# Mutating a minibinder against a clostridial OmpR/PhoB-type domain

The target is an OmpR/PhoB-type domain-containing protein from Clostridia.

Target sequence: MPEKPKVYIQTFYGFDVFVNGRVIYFPSKKSKELLAILVNQRGGSVSLAQVVHILYGNIKESTAKKNIRVVYHRLRRTLEEYGCEEMLIHKRGIFSVHTEWFECDLYEFVKGNETYMTAYTGTYMAEYPWASATIPYLDKIYARMNDNDKTRREIYSEEWIG

Starting minibinder: MKSIAEKIVEVFEKKIEEIGVDLKEDVPKLTSLLQKEVAKDADFDVPREDYMAFKKGLENSKTVEEFREKMKKYIKEKNKNLN

Computed backbone of the complex, before any changes:
């Protein structure tokens, strides 16, 4: 691809991917969920065993591993249609994402970006029950930043709203 | 000329009539249907703002009529800003 597309991944409220300002379609629900798992780790490595557990629970591991190869291939094919498959990393059963390939509300929120702080309402990847484990972490960040905002508001003026 | 929000409502009115949906239980299906329709038609370019208004309107509506009224309000506000 001669030009890298602009990719935005939204995790607050629900999980959606936008390429050049347009929401993209994932024909495979499991492929979309696999991407959400990787995005939730914020560039950290996700093992095959972790993916098996989240996506398939208690089914036979050999069957789950075969299914994950298909799911990952479908995910990669979907992203290829939009020119953004290079965000995916897969080596020796380890999955992750290149976090610099896309903008993400979660990532900007964790960095303290004020715009994304006002976008957080306590809802995160609502489609995926396993993602609720991240909410206490996000709530802690939000509460900490609100305490800071309260202090700044008292110092700088009423025009600041936290 | 129809706004993107009007086009979204038209797509979903057709599909709701075809499949008979319960909005509370079928939101993920309807959201996926929107994404599929966007992917089929390059001229159906749905900005993130409009997509999110649709998705939130669906999830916060109990009936098709309630959804339609929310999207009508959204369309009216968008048209005021264009004029």
């Amino acid at each position: 691809m001669p030009e890298k597309p602009k990719v935005y991944i939204q995790t607050f409220y629900g999980f959606d991917v936008f390429v050049n300002g347009r929401v993209i379609y994932f024909p495979s629900k499991k492929s979309k969920e696999l991407l959400a798992i990787l995005v939730n780790q914020r560039g950290g490595s996700v093992s095959l065993a972790q993916v098996v557990h989240i996506l398939y629970g208690n089914i036979k591991e050999s069957t789950a591993k075969k299914n994950i190869r298909v799911v990952y291939h479908r995910l990669r094919r979907t992203l290829e249609e939009y020119g953004c498959e290079e965000m995916l990393i897969h080596k020796r059963g380890i999955f992750s994402v290149h976090t610099e390939w896309f903008e993400c509300d979660l990532y900007e929120f964790v960095k303290g970006n004020e715009t994304y702080m006002t976008a957080y309402t306590g809802t995160y990847m609502a489609e995926y029950p396993w993602a609720s484990a991240t909410i206490p972490y996000l709530d802690k960040i939000y509460a900490r930043m609100n305490d800071n905002d309260k202090t700044r508001r008292e110092i700088y003026s009423e025009e600041w709203i936290g | 000329m129809k706004s993107i929000a009007e086009k979204i409502v038209e797509v979903f009115e057709k599909k709701i009539e075809e499949i008979g949906v319960d909005l509370k239980e079928d939101v993920p299906k309807l959201t996926s249907l929107l994404q599929k329709e966007v992917a089929k038609d390059a001229d159906f370019d749905v900005p993130r703002e409009d997509y999110m208004a649709f998705k939130k309107g669906l999830e916060n509506s109990k009936t098709v009529e309630e959804f339609r009224e929310k999207m009508k309000k959204y369309i009216k506000e968008k048209n005021k800003n264009l004029n």

All structures and binding effects described here are predicted by computation, and none has been measured.

## 1. V38K, K55Y and K56I

Binder Val38 rests on target Val23, Lys55 forms salt bridges with target Asp16 and Glu127, and Lys56 lies against target Tyr13. With all three replaced, the variant comes out far behind the starting design in the prediction and has no reliable binding pose. Removing the positive charge between the target's acidic residues is a plausible cause, though no mutation is isolated.

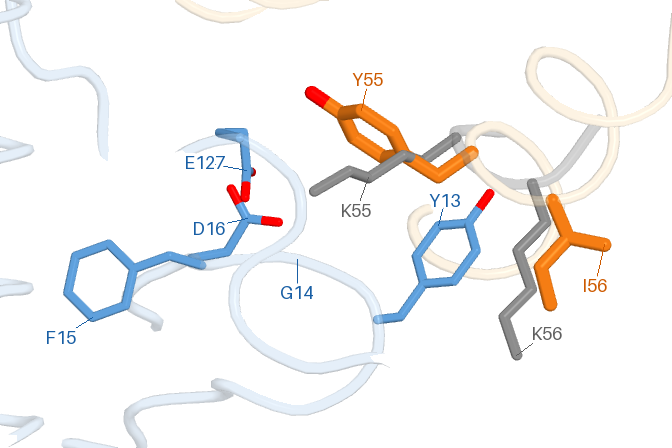
K55Y and K56I on the earlier pose near target Tyr13, Asp16 and Glu127, with old side chains gray, new ones orange and target residues blue. Here and below, any dashes link polar atoms that lie close in one sampled model; the text follows the consensus of the predictions, so the two can differ.

## 2. E59M

Glu59, in binder helix 3, packs against target Tyr13 and hydrogen-bonds to it. The prediction puts methionine ahead, and E59M is carried forward. Met59 keeps only the packing, while binder Arg48 loses its hydrogen bond to target Gln10. A flexible nonpolar chain probably suits the aromatic ring better than a carboxylate does.

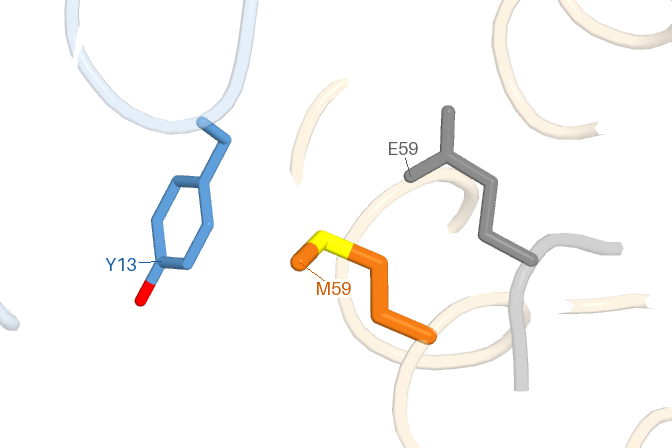
E59M beside target Tyr13.

## 3. Q35E and R48E

Binder Gln35 hydrogen-bonds to target Asp16 and touches Val23 and Tyr25. Binder Arg48 lies across target Tyr8 and Phe18, with a backbone hydrogen bond to Gly21. The double mutant falls far behind the best design so far and cannot be placed with confidence. Glutamate may be a poor substitute for arginine against aromatic rings, but the effects are not separated.

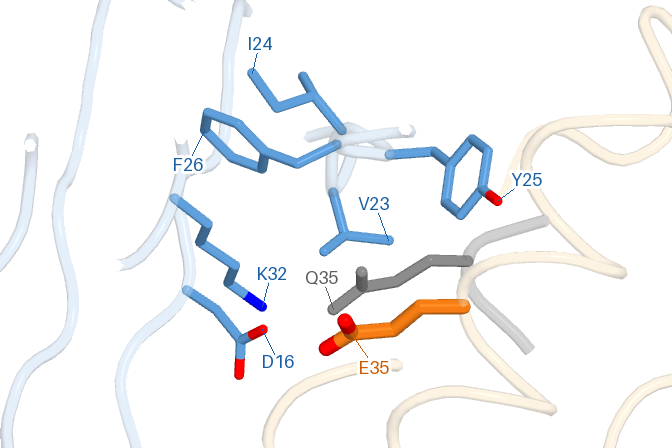
Q35E on the earlier pose, near target Asp16, Tyr25 and Lys32.

## 4. K36M and K55T

Binder Lys36 leans on target Tyr25, and Lys55 pairs with target Asp16 and Glu127. Replacing both leaves the design far behind in the prediction, with its pose uncertain. Threonine is short and neutral, so lost salt bridges are a likely explanation, although K36M may contribute.

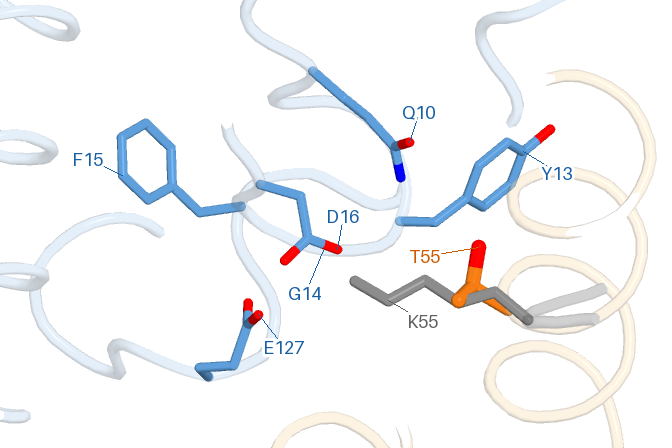
K55T near target Asp16 and Glu127.

## 5. A42F, Y51E and K55E

Binder Ala42 only grazes target Arg22. Tyr51 hydrogen-bonds to target Asp16 and packs on it, Phe18 and Val23, while Lys55 bridges the target's acidic pair. This variant also comes out far behind, without a dependable pose. It removes an aromatic ring and puts new acids near Asp16, which probably repels them.

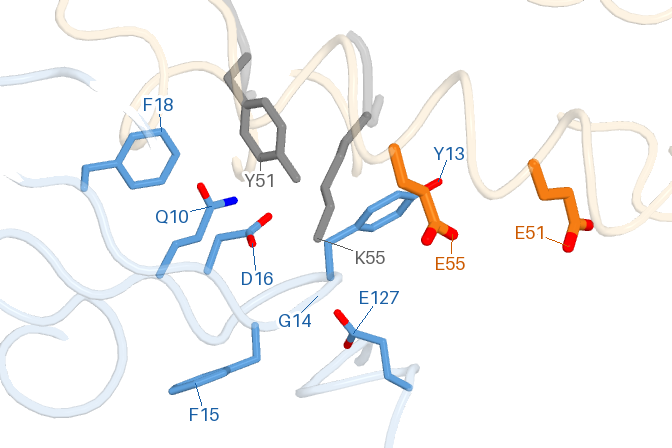
Y51E and K55E near target Asp16, Phe18 and Glu127.

## 6. F44Y

Phe44, in the loop between binder helices 2 and 3, makes only marginal contact with target Arg22. Tyrosine comes out behind in the prediction. No trustworthy pose emerges, and so faint a contact does not explain why an added hydroxyl matters.

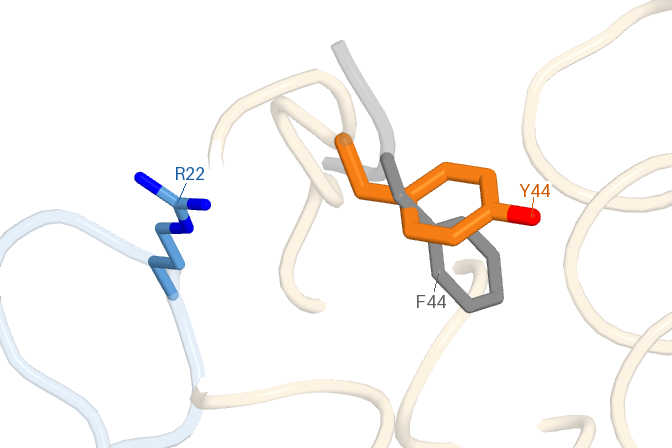
F44Y on the earlier pose, beside target Arg22.

## 7. Q35R and D41L

Binder Gln35 sits against target Asp16, Val23 and Tyr25, whereas loop residue Asp41 just brushes target Arg22. The pair of mutations lands far behind, and the binder's placement is unresolved. Arginine might be too long for this site, or repelled by nearby target Lys32, but D41L could share responsibility.

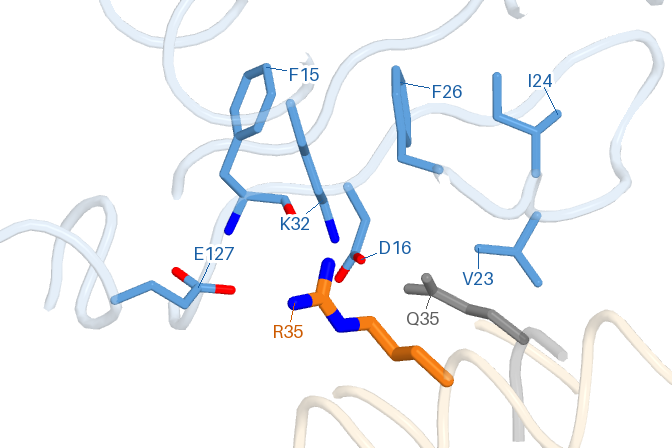
Q35R on the earlier pose, near target Asp16, Lys32 and Glu127.

## 8. M59Y

Binder Met59 packs on target Tyr13. Tyrosine comes out about level in the prediction, so methionine stays. The new ring touches target Tyr13 and Ala126, and binder Lys55 gains contact with target Gly14. Covering Tyr13 appears sufficient, with no evident benefit from reaching farther.

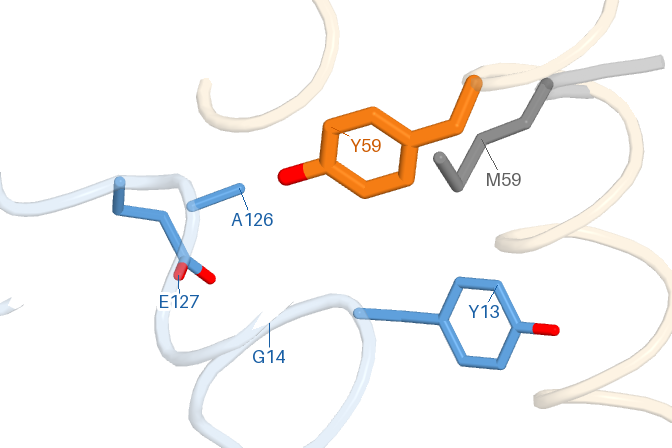
M59Y near target Tyr13 and Ala126.

## 9. Q35E and N60D

Binder Gln35 hydrogen-bonds to target Asp16 and touches Val23 and Tyr25, while Asn60 has no consistent partner on the target. Together the mutations come out ahead, and both join the best design so far.

Glu35 forms a salt bridge with target Lys32, hydrogen-bonds to the Phe26 backbone and packs on Ile24 and Tyr25. Asp60 hydrogen-bonds to target Tyr13. Elsewhere, binder Ala39 meets target Ile24, and binder Arg48 and Lys55 hydrogen-bond to target Gln10 and the Phe15 backbone, respectively. These gains seem to outweigh the like charges of Glu35 and target Asp16 lying close together. Neither mutation can be credited alone, but the result points to R48E as the liability in trial 3.

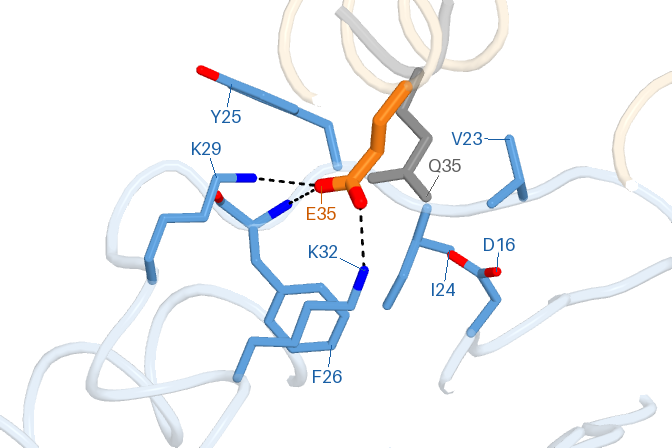
Q35E among target Asp16, Tyr25, Phe26 and Lys32.

## 10. A39I and F44K

Binder Ala39 nestles against target Val23, Ile24 and Tyr25, and the Phe44 backbone hydrogen-bonds to target Arg22. The prediction places this variant behind. Ile39 loses Ile24, and Lys44 scarcely reaches Arg22. Despite new contacts from binder Ser32 and Asp45, Glu35 loses target Tyr25 and Phe26, and Val38 loses its bond to Arg22. Isoleucine's bulk may shift helix 2, or lysine may repel Arg22.

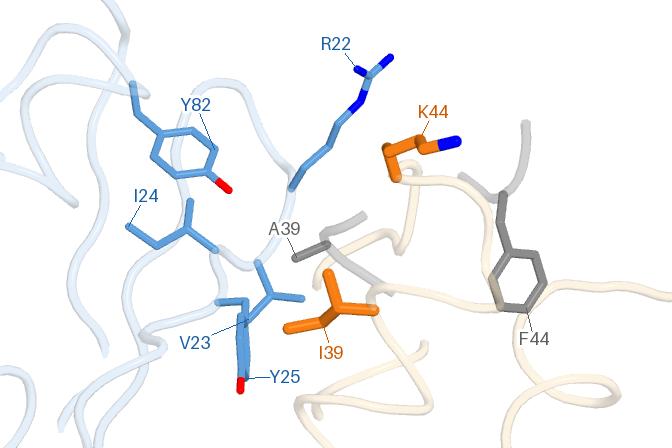
A39I and F44K near target Arg22, Val23, Ile24 and Tyr25.

## 11. M52H

Met52, in binder helix 3, packs against target Gln10 and Phe18. Histidine moves ahead in the prediction and is retained. It packs on target Gln10 and Tyr13 and hydrogen-bonds to Gln10, which binder Arg48 ceases to do. A ring that offers both packing and a polar partner probably suits this partly polar surface.

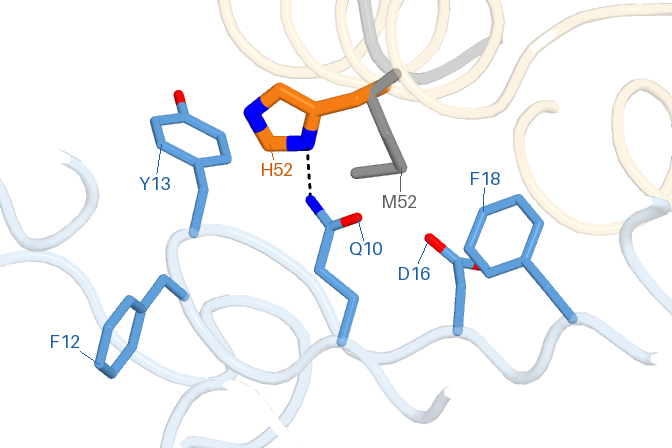
M52H near target Gln10, Tyr13 and Phe18.

## 12. V38D, H52L and K56M

Binder Val38 touches target Val23 and bonds to Arg22 through its backbone. His52 engages target Gln10 and Tyr13, and Lys56 also lies on Tyr13. Changing all three drops the design far behind, with no convincing pose. Aspartate beside nonpolar Val23 and the loss of histidine's hydrogen bond are both possible causes.

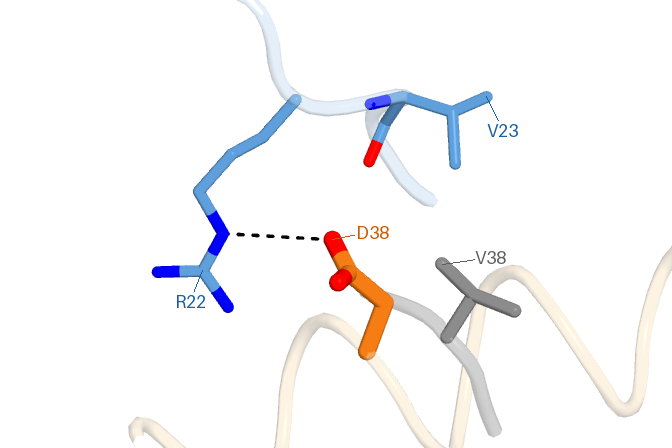
V38D beside target Arg22 and Val23.

## 13. D45E, R48K and K56I

Binder Asp45 lightly touches target Arg22, Arg48 covers target Tyr8 and Phe18, and Lys56 contacts target Tyr13. The variant comes out far behind, its pose undetermined. Lysine keeps arginine's charge but lacks its flat guanidinium group, which may matter against aromatic rings. The accompanying mutations leave this uncertain.

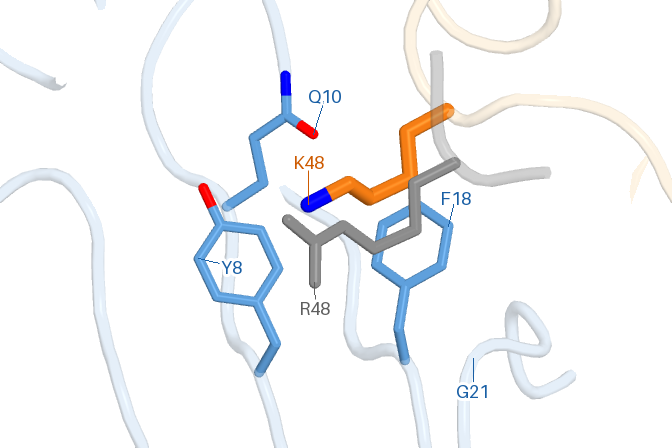
R48K near target Tyr8 and Phe18.

## 14. E35W

Binder Glu35 lies near target Asp16, packs on Ile24 and Tyr25, and bonds to Lys32 and the Phe26 backbone. Tryptophan alone puts the design far behind in the prediction, without a credible pose. The bulky ring cannot form the salt bridge and probably crowds a site that accepts glutamine or glutamate.

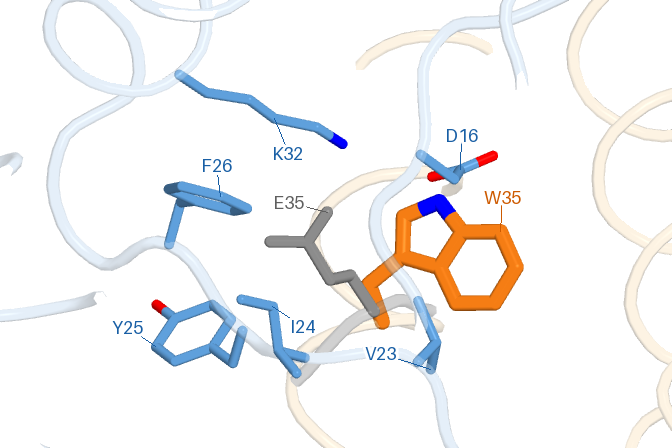
E35W on the earlier pose, among target Tyr25, Phe26 and Lys32.

## 15. K40E, D41R and F44L

Binder Lys40 has no lasting target contact, while the backbones of Asp41 and Phe44 hydrogen-bond to target Arg22. The prediction has this variant ahead, and all three mutations are kept. Arg41 and Leu44 preserve the backbone bonds, and Glu40 grazes target Tyr25. Binder Ala39 gains a backbone bond to Arg22, and Arg48 a hydrogen bond to target Tyr8. The loop may settle better around Arg22, although no single mutation can be credited.

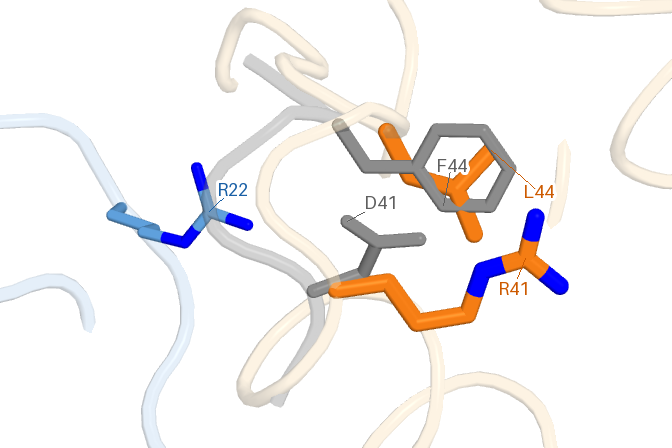
D41R and F44L beside target Arg22.

## 16. E40R

Glu40, at the end of binder helix 2, is only just in contact with target Tyr25. Reversing its charge leaves the prediction essentially unchanged, and glutamate stays. Arg40 finds no steady partner, suggesting that charge matters little at this peripheral position.

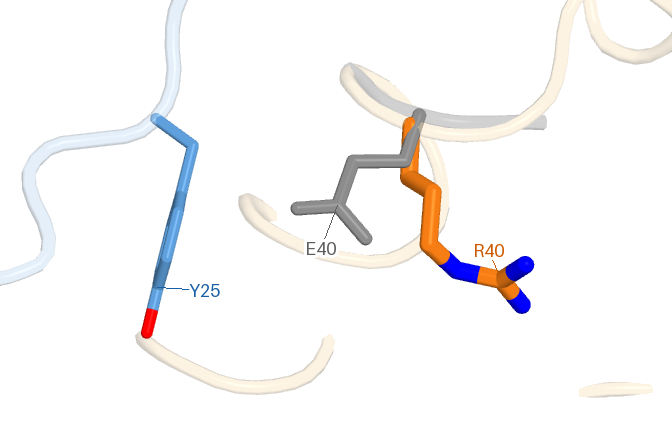
E40R near target Tyr25.

## 17. V38A

Binder Val38 packs on target Val23, and its backbone bonds to target Arg22. Alanine comes out roughly even and is not adopted. It keeps the backbone bond but loses the packing, while binder Asp45 trades a salt bridge with Arg22 for simple contact. Valine's packing therefore seems dispensable.

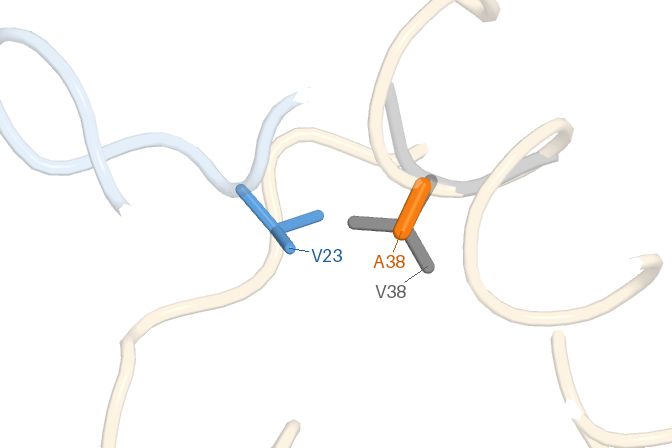
V38A beside target Val23.

## 18. K56I and N79E

Binder Lys56 rests on target Tyr13, and Asn79, in helix 4, has no regular target contact. The prediction is about the same, so neither mutation is kept. Ile56 still packs on Tyr13, and Glu79 remains unengaged. Position 56 apparently needs no charge, making K56I an unlikely cause of the setbacks in trials 1 and 13.

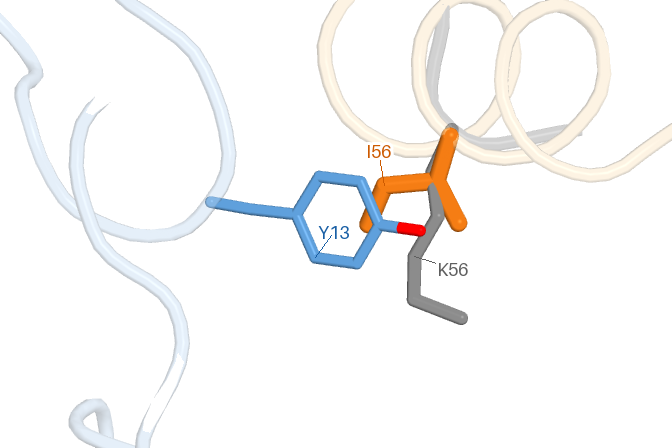
K56I beside target Tyr13.

## The resulting design

The overall best is the design from trial 15, carrying Q35E, K40E, D41R, F44L, M52H, E59M and N60D. It comes out far ahead of the starting design in the prediction, with a confidently modelled interface.

Final sequence: MKSIAEKIVEVFEKKIEEIGVDLKEDVPKLTSLLEKEVAERADLDVPREDYHAFKKGLMDSKTVEEFREKMKKYIKEKNKNLN

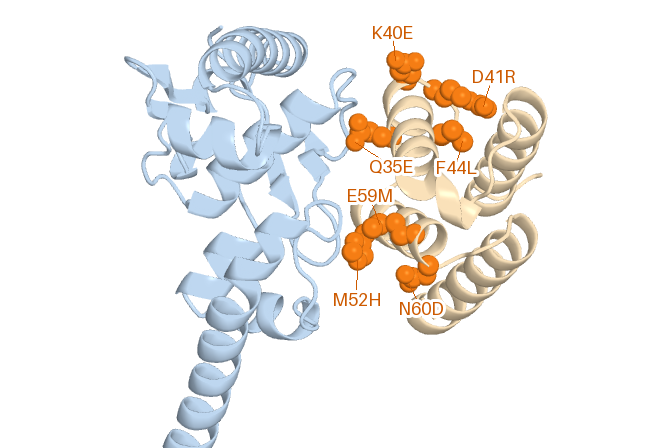
The final complex, with the target pale blue, the binder pale orange and side chains that differ from the start as orange spheres.

## What the predictions favor

On binder helix 3, the predictions favor Lys55 between target Asp16 and Glu127, Tyr51 over target Phe18 and Val23, and Arg48 across target Tyr8 and Phe18. Every variant replacing one of these falls far behind, though always with other mutations present. Histidine at 52 suits target Gln10. Target Tyr13 is well served by an uncharged packing residue at 59, methionine or tyrosine, with Asp60 supplying a hydrogen bond and either lysine or isoleucine at 56.

On helix 2 and the following loop, the predictions favor glutamate at 35, facing target Lys32 and the Phe26 backbone, and small nonpolar residues at 38 and 39. The loop holds target Arg22 largely through its backbone, with leucine at 44 in the best design. Changes to avoid are tryptophan at 35 and tyrosine at 44 and, on evidence from combined mutations only, arginine at 35, added bulk at 39, lysine at 44 and acids at 38, 48, 51 or 55.